# Swapping side chains on a minibinder for a hydrogenase maturation protease

The target is a hydrogenase maturation protease from Actinocrinis.

Target sequence: MSSSVPHAKPGGRAAAGAARAASPSIIVIGVGMKMRGDGGFGAAVIEALRAYPAVVDRVRLAACDGEPARMIDLWQGYRCALVLDAVRGGSERHGFVYRRELDPEVGDFGAQPGGTSHAVGLGAAARLAHVMDRLPGRLILYAVHGRDFRLGAPLSGPVAQAVPELAARIGREVLGALAAAAAGAGKPAKGG

Starting binder: MSEEEKARRLRRARRMYDKFAKYLREDYPDLAEEFDKYNPESEEELERVIKIFGKKVLRRMSQ

Every structure and effect here is computed rather than measured, with each outcome resting on how a structure prediction model rates the interface.

## F20->Y

Relative to the starting binder, our first reference, F20->Y is likely to be very detrimental to binding. F20 sits on the binder's helix 1 and rests against the target's V131 and M132. With tyrosine there, the model cannot place the binder with confidence. The only addition is a hydroxyl, which may be hard to fit against these greasy side chains without a hydrogen-bond partner.

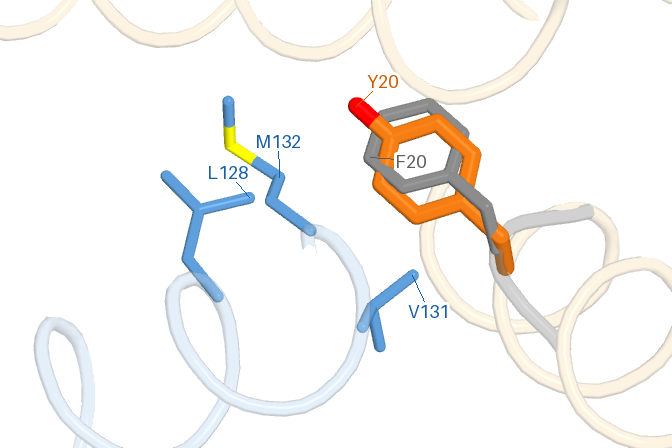
F20->Y near the target's L128, V131 and M132, with the old side chain in gray, the new one in orange and target residues in blue. Only one of the repeated predictions is pictured each time, with dashes for its possible hydrogen bonds; the discussion ignores those that don't recur across predictions.

## K51->E

Computed for K51->E: much tighter binding to the target. On the binder's helix 3, K51 only grazes the target's M132, whereas glutamate forms a salt bridge with the target's R134. Reversing the charge probably helps by giving that arginine an attractive neighbor in place of another positive group. This mutant becomes the reference.

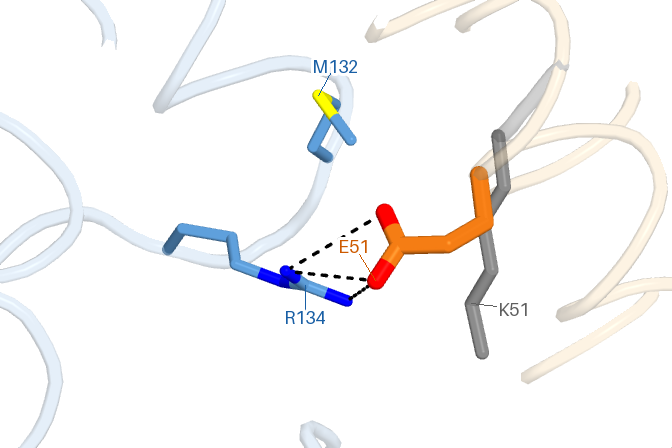
K51->E beside the target's M132 and R134.

## E51->D

So here's the deal with the E51->D mutant: it is predicted to bind about the same. Aspartate is one carbon shorter, and the salt bridge gives way to glancing contact with the target's M132 and R134. That suggests a negative charge near R134 matters more than the exact geometry of the pair. The reference keeps E51.

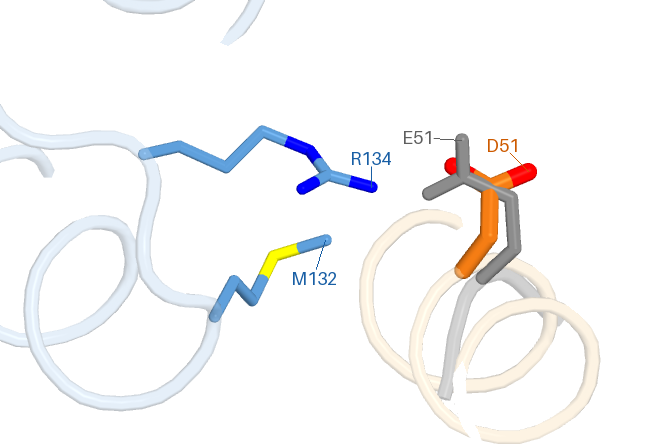
E51->D with the target's M132 and R134.

## F20->I, D27->N, L58->V and M61->E

So, the mutant with F20->I, D27->N, L58->V and M61->E versus the reference: the mutant is expected to bind far more weakly. No reliable bound arrangement emerges, so we have only the old contacts to go on.

In the reference, the binder's F20 leans on the target's V131 and M132, and D27 pairs with the target's R127. On helix 3, L58 and M61 together cover the target's P68, A69, A124 and L128. The swaps shrink two hydrophobic side chains, neutralize a salt-bridge partner and bring a charge to a nonpolar patch. Any of these could hurt.

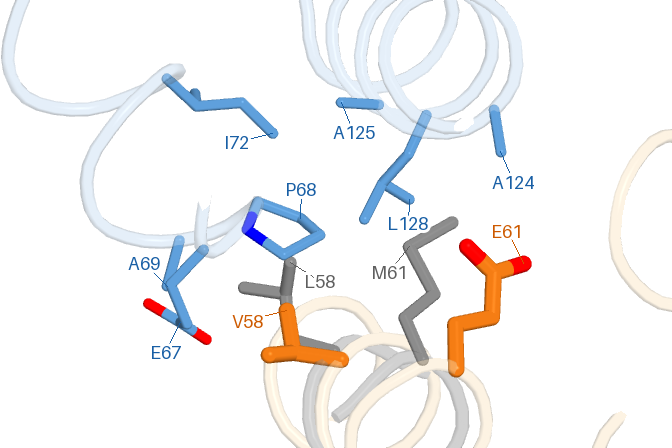
M61->E and L58->V, with the mutant laid onto the reference's pose, near target residues including P68, A69, A124 and L128.

## L58->F

L58->F is likely a large setback for binding compared with the reference. The binder's L58 nestles against the target's P68, A69 and L128, and with phenylalanine the model finds no convincing way to dock the binder. Both residues are hydrophobic, so shape is the probable issue: a broad, rigid ring may not fit where leucine does.

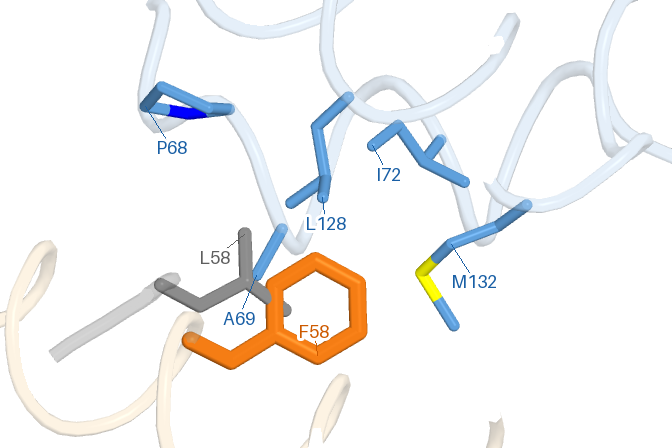
L58->F among the target's P68, A69, I72, L128 and M132.

## F20->I

Computed for F20->I alone: weaker binding. Isoleucine keeps the contact with the target's V131 but loses M132. The binder's M16 picks up a contact with that methionine, apparently without making up the difference. Taken with the tyrosine result, this suggests that position 20 needs both the reach of a ring and a fully nonpolar tip.

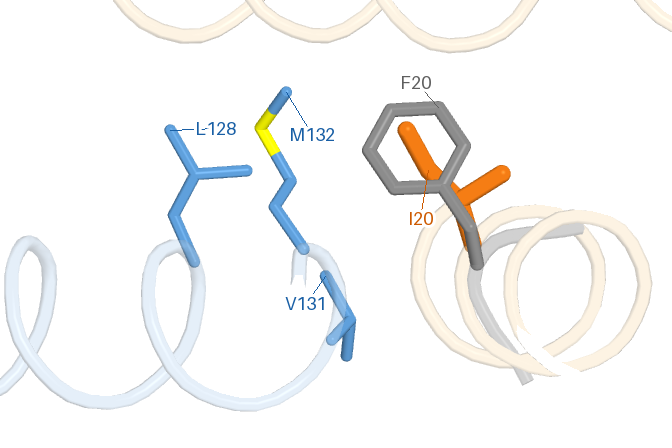
F20->I next to the target's L128, V131 and M132.

## R12->K, M16->I, E51->L and L58->F

Here's the deal with combining R12->K, M16->I, E51->L and L58->F: predicted binding is far worse. The binder's placement becomes uncertain. In the reference, R12 has no consistent partner, M16 lies against the target's V131 and D133, and E51 pairs with the target's R134, which leucine cannot do. L58->F is already very damaging alone and could account for the drop, so we learn little about the other swaps.

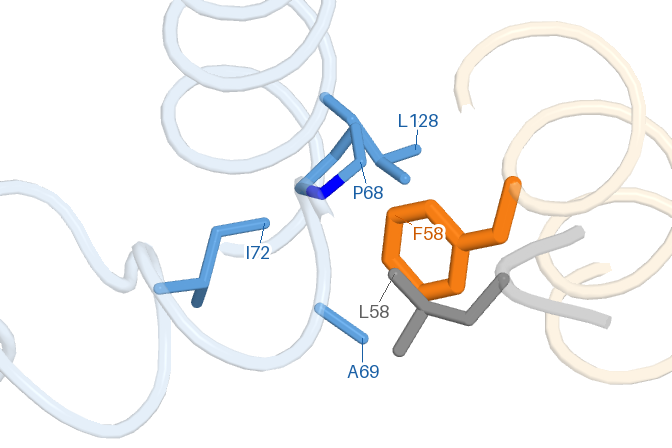
L58->F in the combined mutant, with the target's P68, A69, I72 and L128.

## E51->R

So, E51->R versus the reference: the mutant binds more weakly in the model. The salt bridge to the target's R134 disappears, and the new arginine merely brushes the target's M132, as the original lysine does. Both acidic residues at position 51 fare better than the basic ones, which supports charge as the explanation.

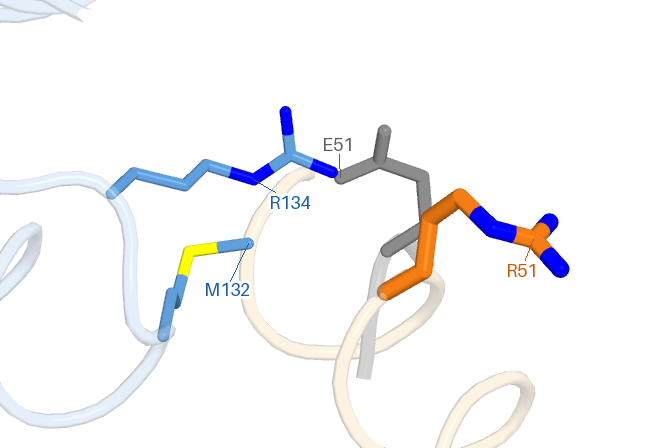
E51->R alongside the target's M132 and R134.

## M61->I

M61->I is likely beneficial for binding, relative to the reference. Near the end of the binder's helix 3, methionine touches the target's P68, A124 and L128, and isoleucine keeps the first two. Elsewhere, the binder's K19 gains a contact with the target's H130.

The contacts alone don't explain the gain, though a compact, less flexible side chain may be easier to settle against this patch. The mutant, carrying E51 and I61, is the new reference.

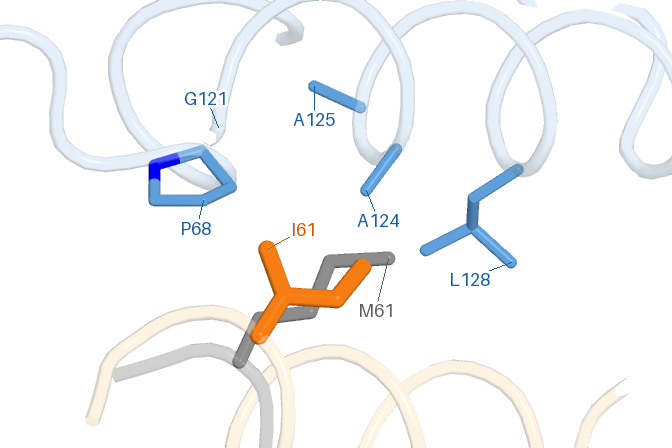
M61->I near the target's P68, G121, A124, A125 and L128.

## F20->Y, Y23->F, E51->A and I61->L

Computed for F20->Y, Y23->F, E51->A and I61->L together: much weaker binding. The modelled complex is too uncertain to read new contacts from. Two swaps look mild: Y23->F removes a hydroxyl from a ring lying on the target's R127, L128 and V131, and I61->L reshapes the side chain on the target's P68 and A124. The likelier culprits are F20->Y, which is costly alone, and E51->A, which removes the charge facing the target's R134, but this mutant cannot separate them.

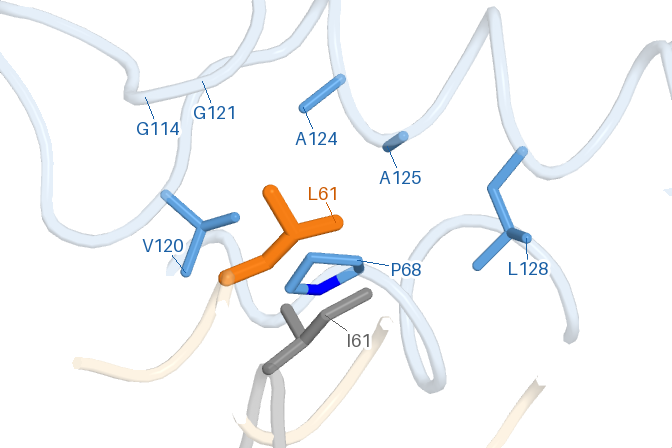
I61->L with nearby target residues including P68, G121, A124 and L128.

## M16->K, K19->R, I50->L and G54->M

Here's the deal with the M16->K, K19->R, I50->L and G54->M mutant: it is predicted to bind better. On helix 3, G54 has no side chain and hardly reaches the target's L128 and M132. Methionine stretches across both, and touches the target's I72 and R134 too. L50 keeps the contact that I50 makes with the target's M132.

On helix 1, K16 retains the contact with the target's M132 that M16 has in the reference, and adds the target's D133. K19 touches the target's H130 and V131, with a hydrogen bond to H130. Its replacement, R19, leaves the histidine but stays on the valine, hydrogen-bonds to its backbone and forms a salt bridge with the target's D133. Meanwhile, the binder's R12 loses a salt bridge it has by now formed with that aspartate, and the binder's E26 gains one with the target's R127.

Filling the space at position 54 and placing positive charge near the target's D133 are both plausible contributors, though no swap is isolated here. All four go forward into the new reference.

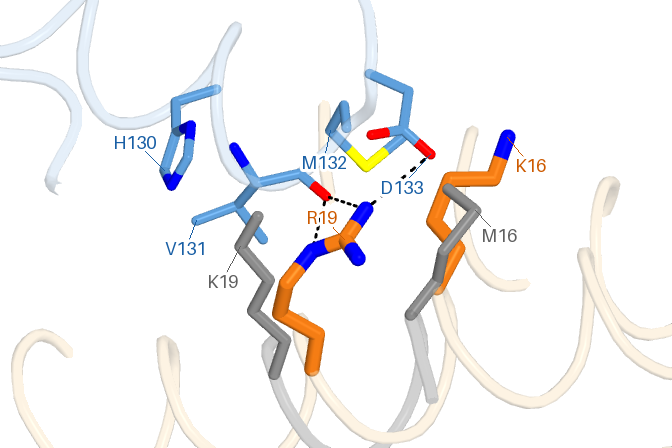
K19->R and M16->K beside the target's H130, V131, M132 and D133.

## K16->E, R19->I, D27->Y and M54->R

So, K16->E, R19->I, D27->Y and M54->R versus the reference: the mutant's computed binding is far weaker. The model no longer settles on a trustworthy complex. Judging from the old contacts, the swaps put an acid near the target's D133, remove salt bridges to the target's D133 and R127, and bring a positive charge to the target's I72, L128 and M132, close to R134. Each looks unfavorable, and their shares of the loss are unknown.

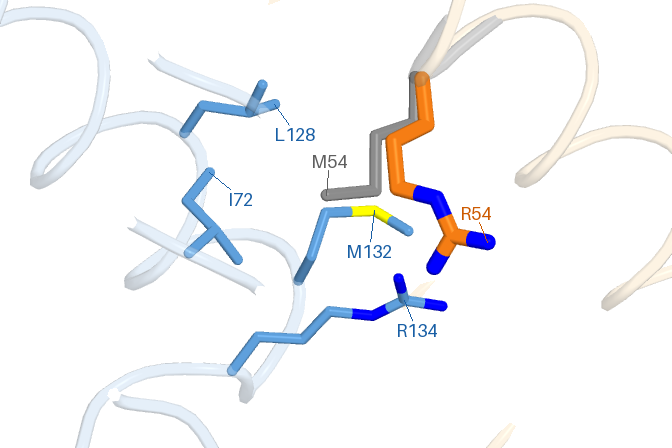
M54->R, with the mutant laid onto the reference's pose, near the target's I72, L128, M132 and R134.

## K16->E

On its own, K16->E is likely detrimental to binding. Lysine rests against the target's M132 and D133, while glutamate puts a negative charge close to that aspartate, so repulsion is a reasonable explanation. Helix 3 is affected too: the binder's E51 loses its salt bridge with the target's R134, and M54 loses touch with the target's I72.

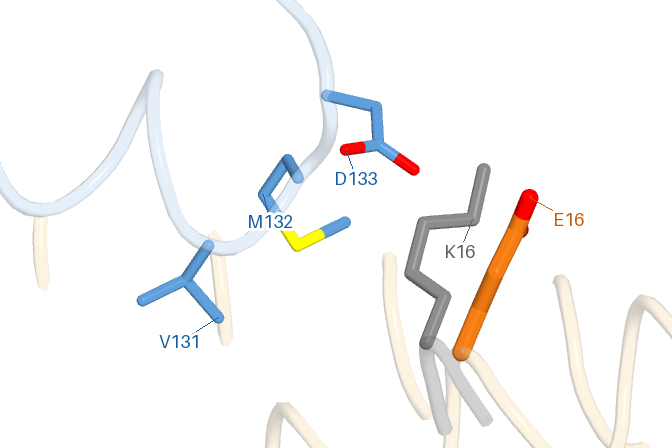
K16->E next to the target's V131, M132 and D133.

## Y23->L

Computed for Y23->L: essentially unaltered binding. From helix 1, leucine reaches the same target residues as tyrosine: R127, L128 and V131. The binder's F20 gains a contact with the target's L128 as I61 loses one, and M54 slips off the target's I72. Hydrophobic bulk seems sufficient at position 23, with or without a ring. The reference keeps Y23.

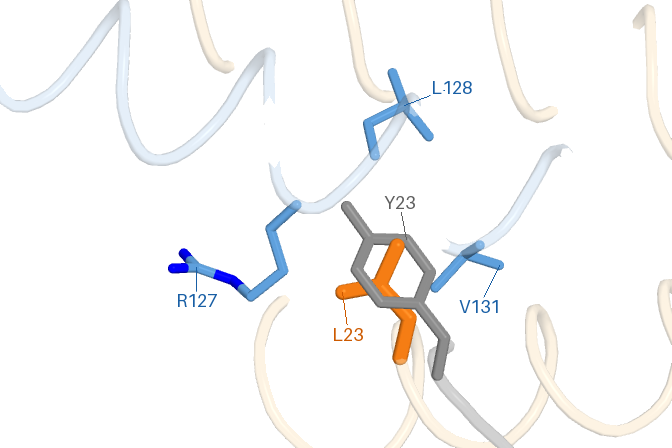
Y23->L against the target's R127, L128 and V131.

## L50->M

So here's the deal with L50->M: expected binding is about the same. Either side chain on the binder's helix 3 sits against the target's M132, suggesting that this spot accepts more than one nonpolar shape. L50 stays.

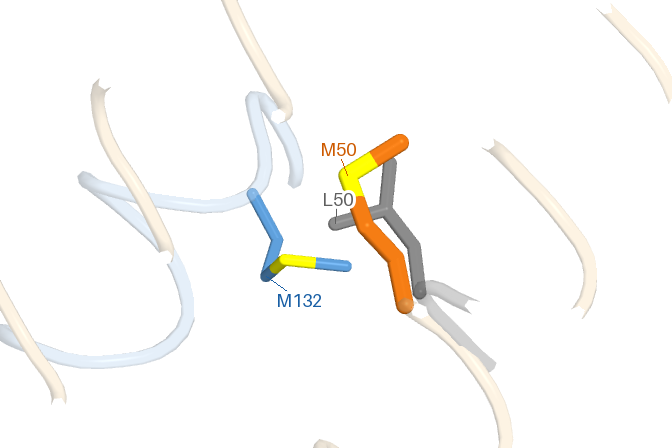
L50->M with the target's M132.

## S62->A

So, S62->A versus the reference: the two are predicted to bind about equally. At the tip of the binder's helix 3, serine skims the target's E67 and P68. Alanine makes fuller contact with the proline, but such a small patch at the rim probably adds little. The swap is not carried forward.

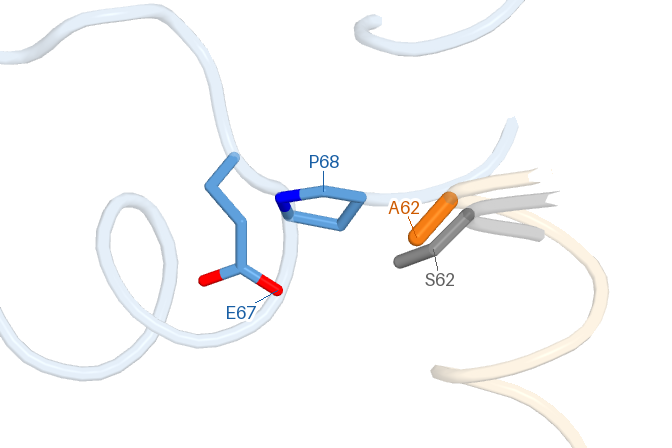
S62->A near the target's E67 and P68.

## E26->Q

E26->Q is likely neutral for binding, relative to the reference. Glutamate on the binder's helix 1 forms a salt bridge with the target's R127, while uncharged glutamine makes only slight contact. The binder's D27 pairs with the same arginine, which may make a second acid dispensable. The reference retains E26.

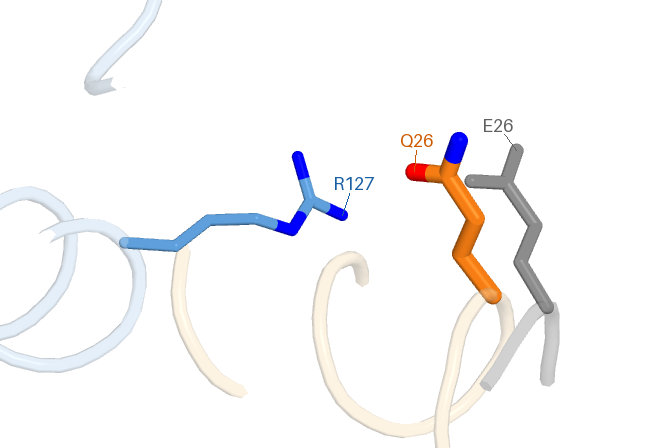
E26->Q beside the target's R127.

## K55->G

Computed for K55->G: little or no change in binding. Neither residue makes lasting contact with the target from this spot on helix 3, which fits the result. Glycine tends to destabilize helices, however, and an unchanged interface says little about that cost. K55 stays.

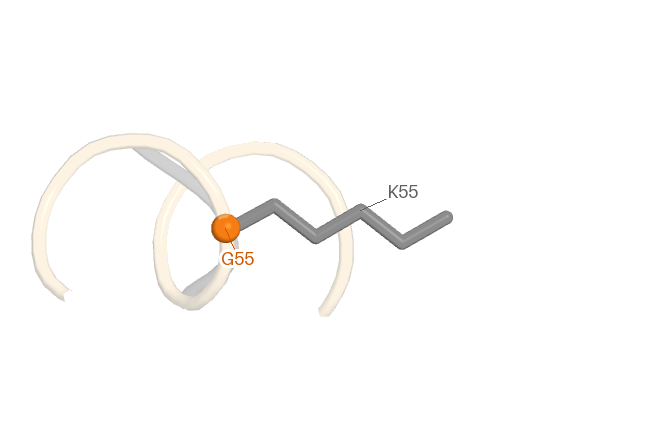
K55->G, with no target residue close enough to be drawn.

## What this target wants from a binder

The best design overall carries M16->K, K19->R, I50->L, K51->E, G54->M and M61->I, and is predicted to bind far better than the starting binder, with a confidently modelled interface.

Final binder: MSEEEKARRLRRARRKYDRFAKYLREDYPDLAEEFDKYNPESEEELERVLEIFMKKVLRRISQ

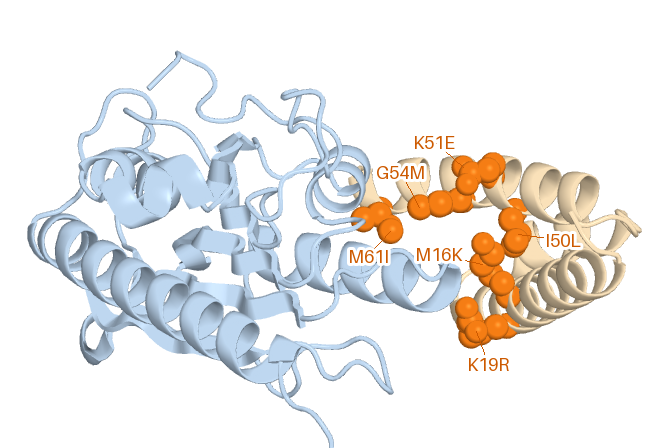
The final complex, with the target in pale blue, the binder in pale orange and side chains that differ from the start as orange spheres.

The predictions favor a nonpolar face, built from binder helices 1 and 3, over the target's P68, A69, I72, A124, L128, V131 and M132. The binder's F20 and L58 look the most demanding, and isoleucine is preferred to methionine at position 61. M54 spans much of the patch, although its benefit is seen only alongside other swaps, and V57 touches the target's L128 but is never varied. Position 23 accepts tyrosine or leucine, and position 50 leucine or methionine.

Around that face, the predictions favor complementary charges: an acid at binder position 51 for the target's R134, and basic residues at 16 and 19 near the target's D133. The binder's E26 and D27 both pair with the target's R127, though E26 can give up its charge at little predicted cost.

The swaps to avoid are tyrosine or isoleucine at binder position 20, phenylalanine at 58, and those that set like charges side by side: a base at 51 or an acid at 16.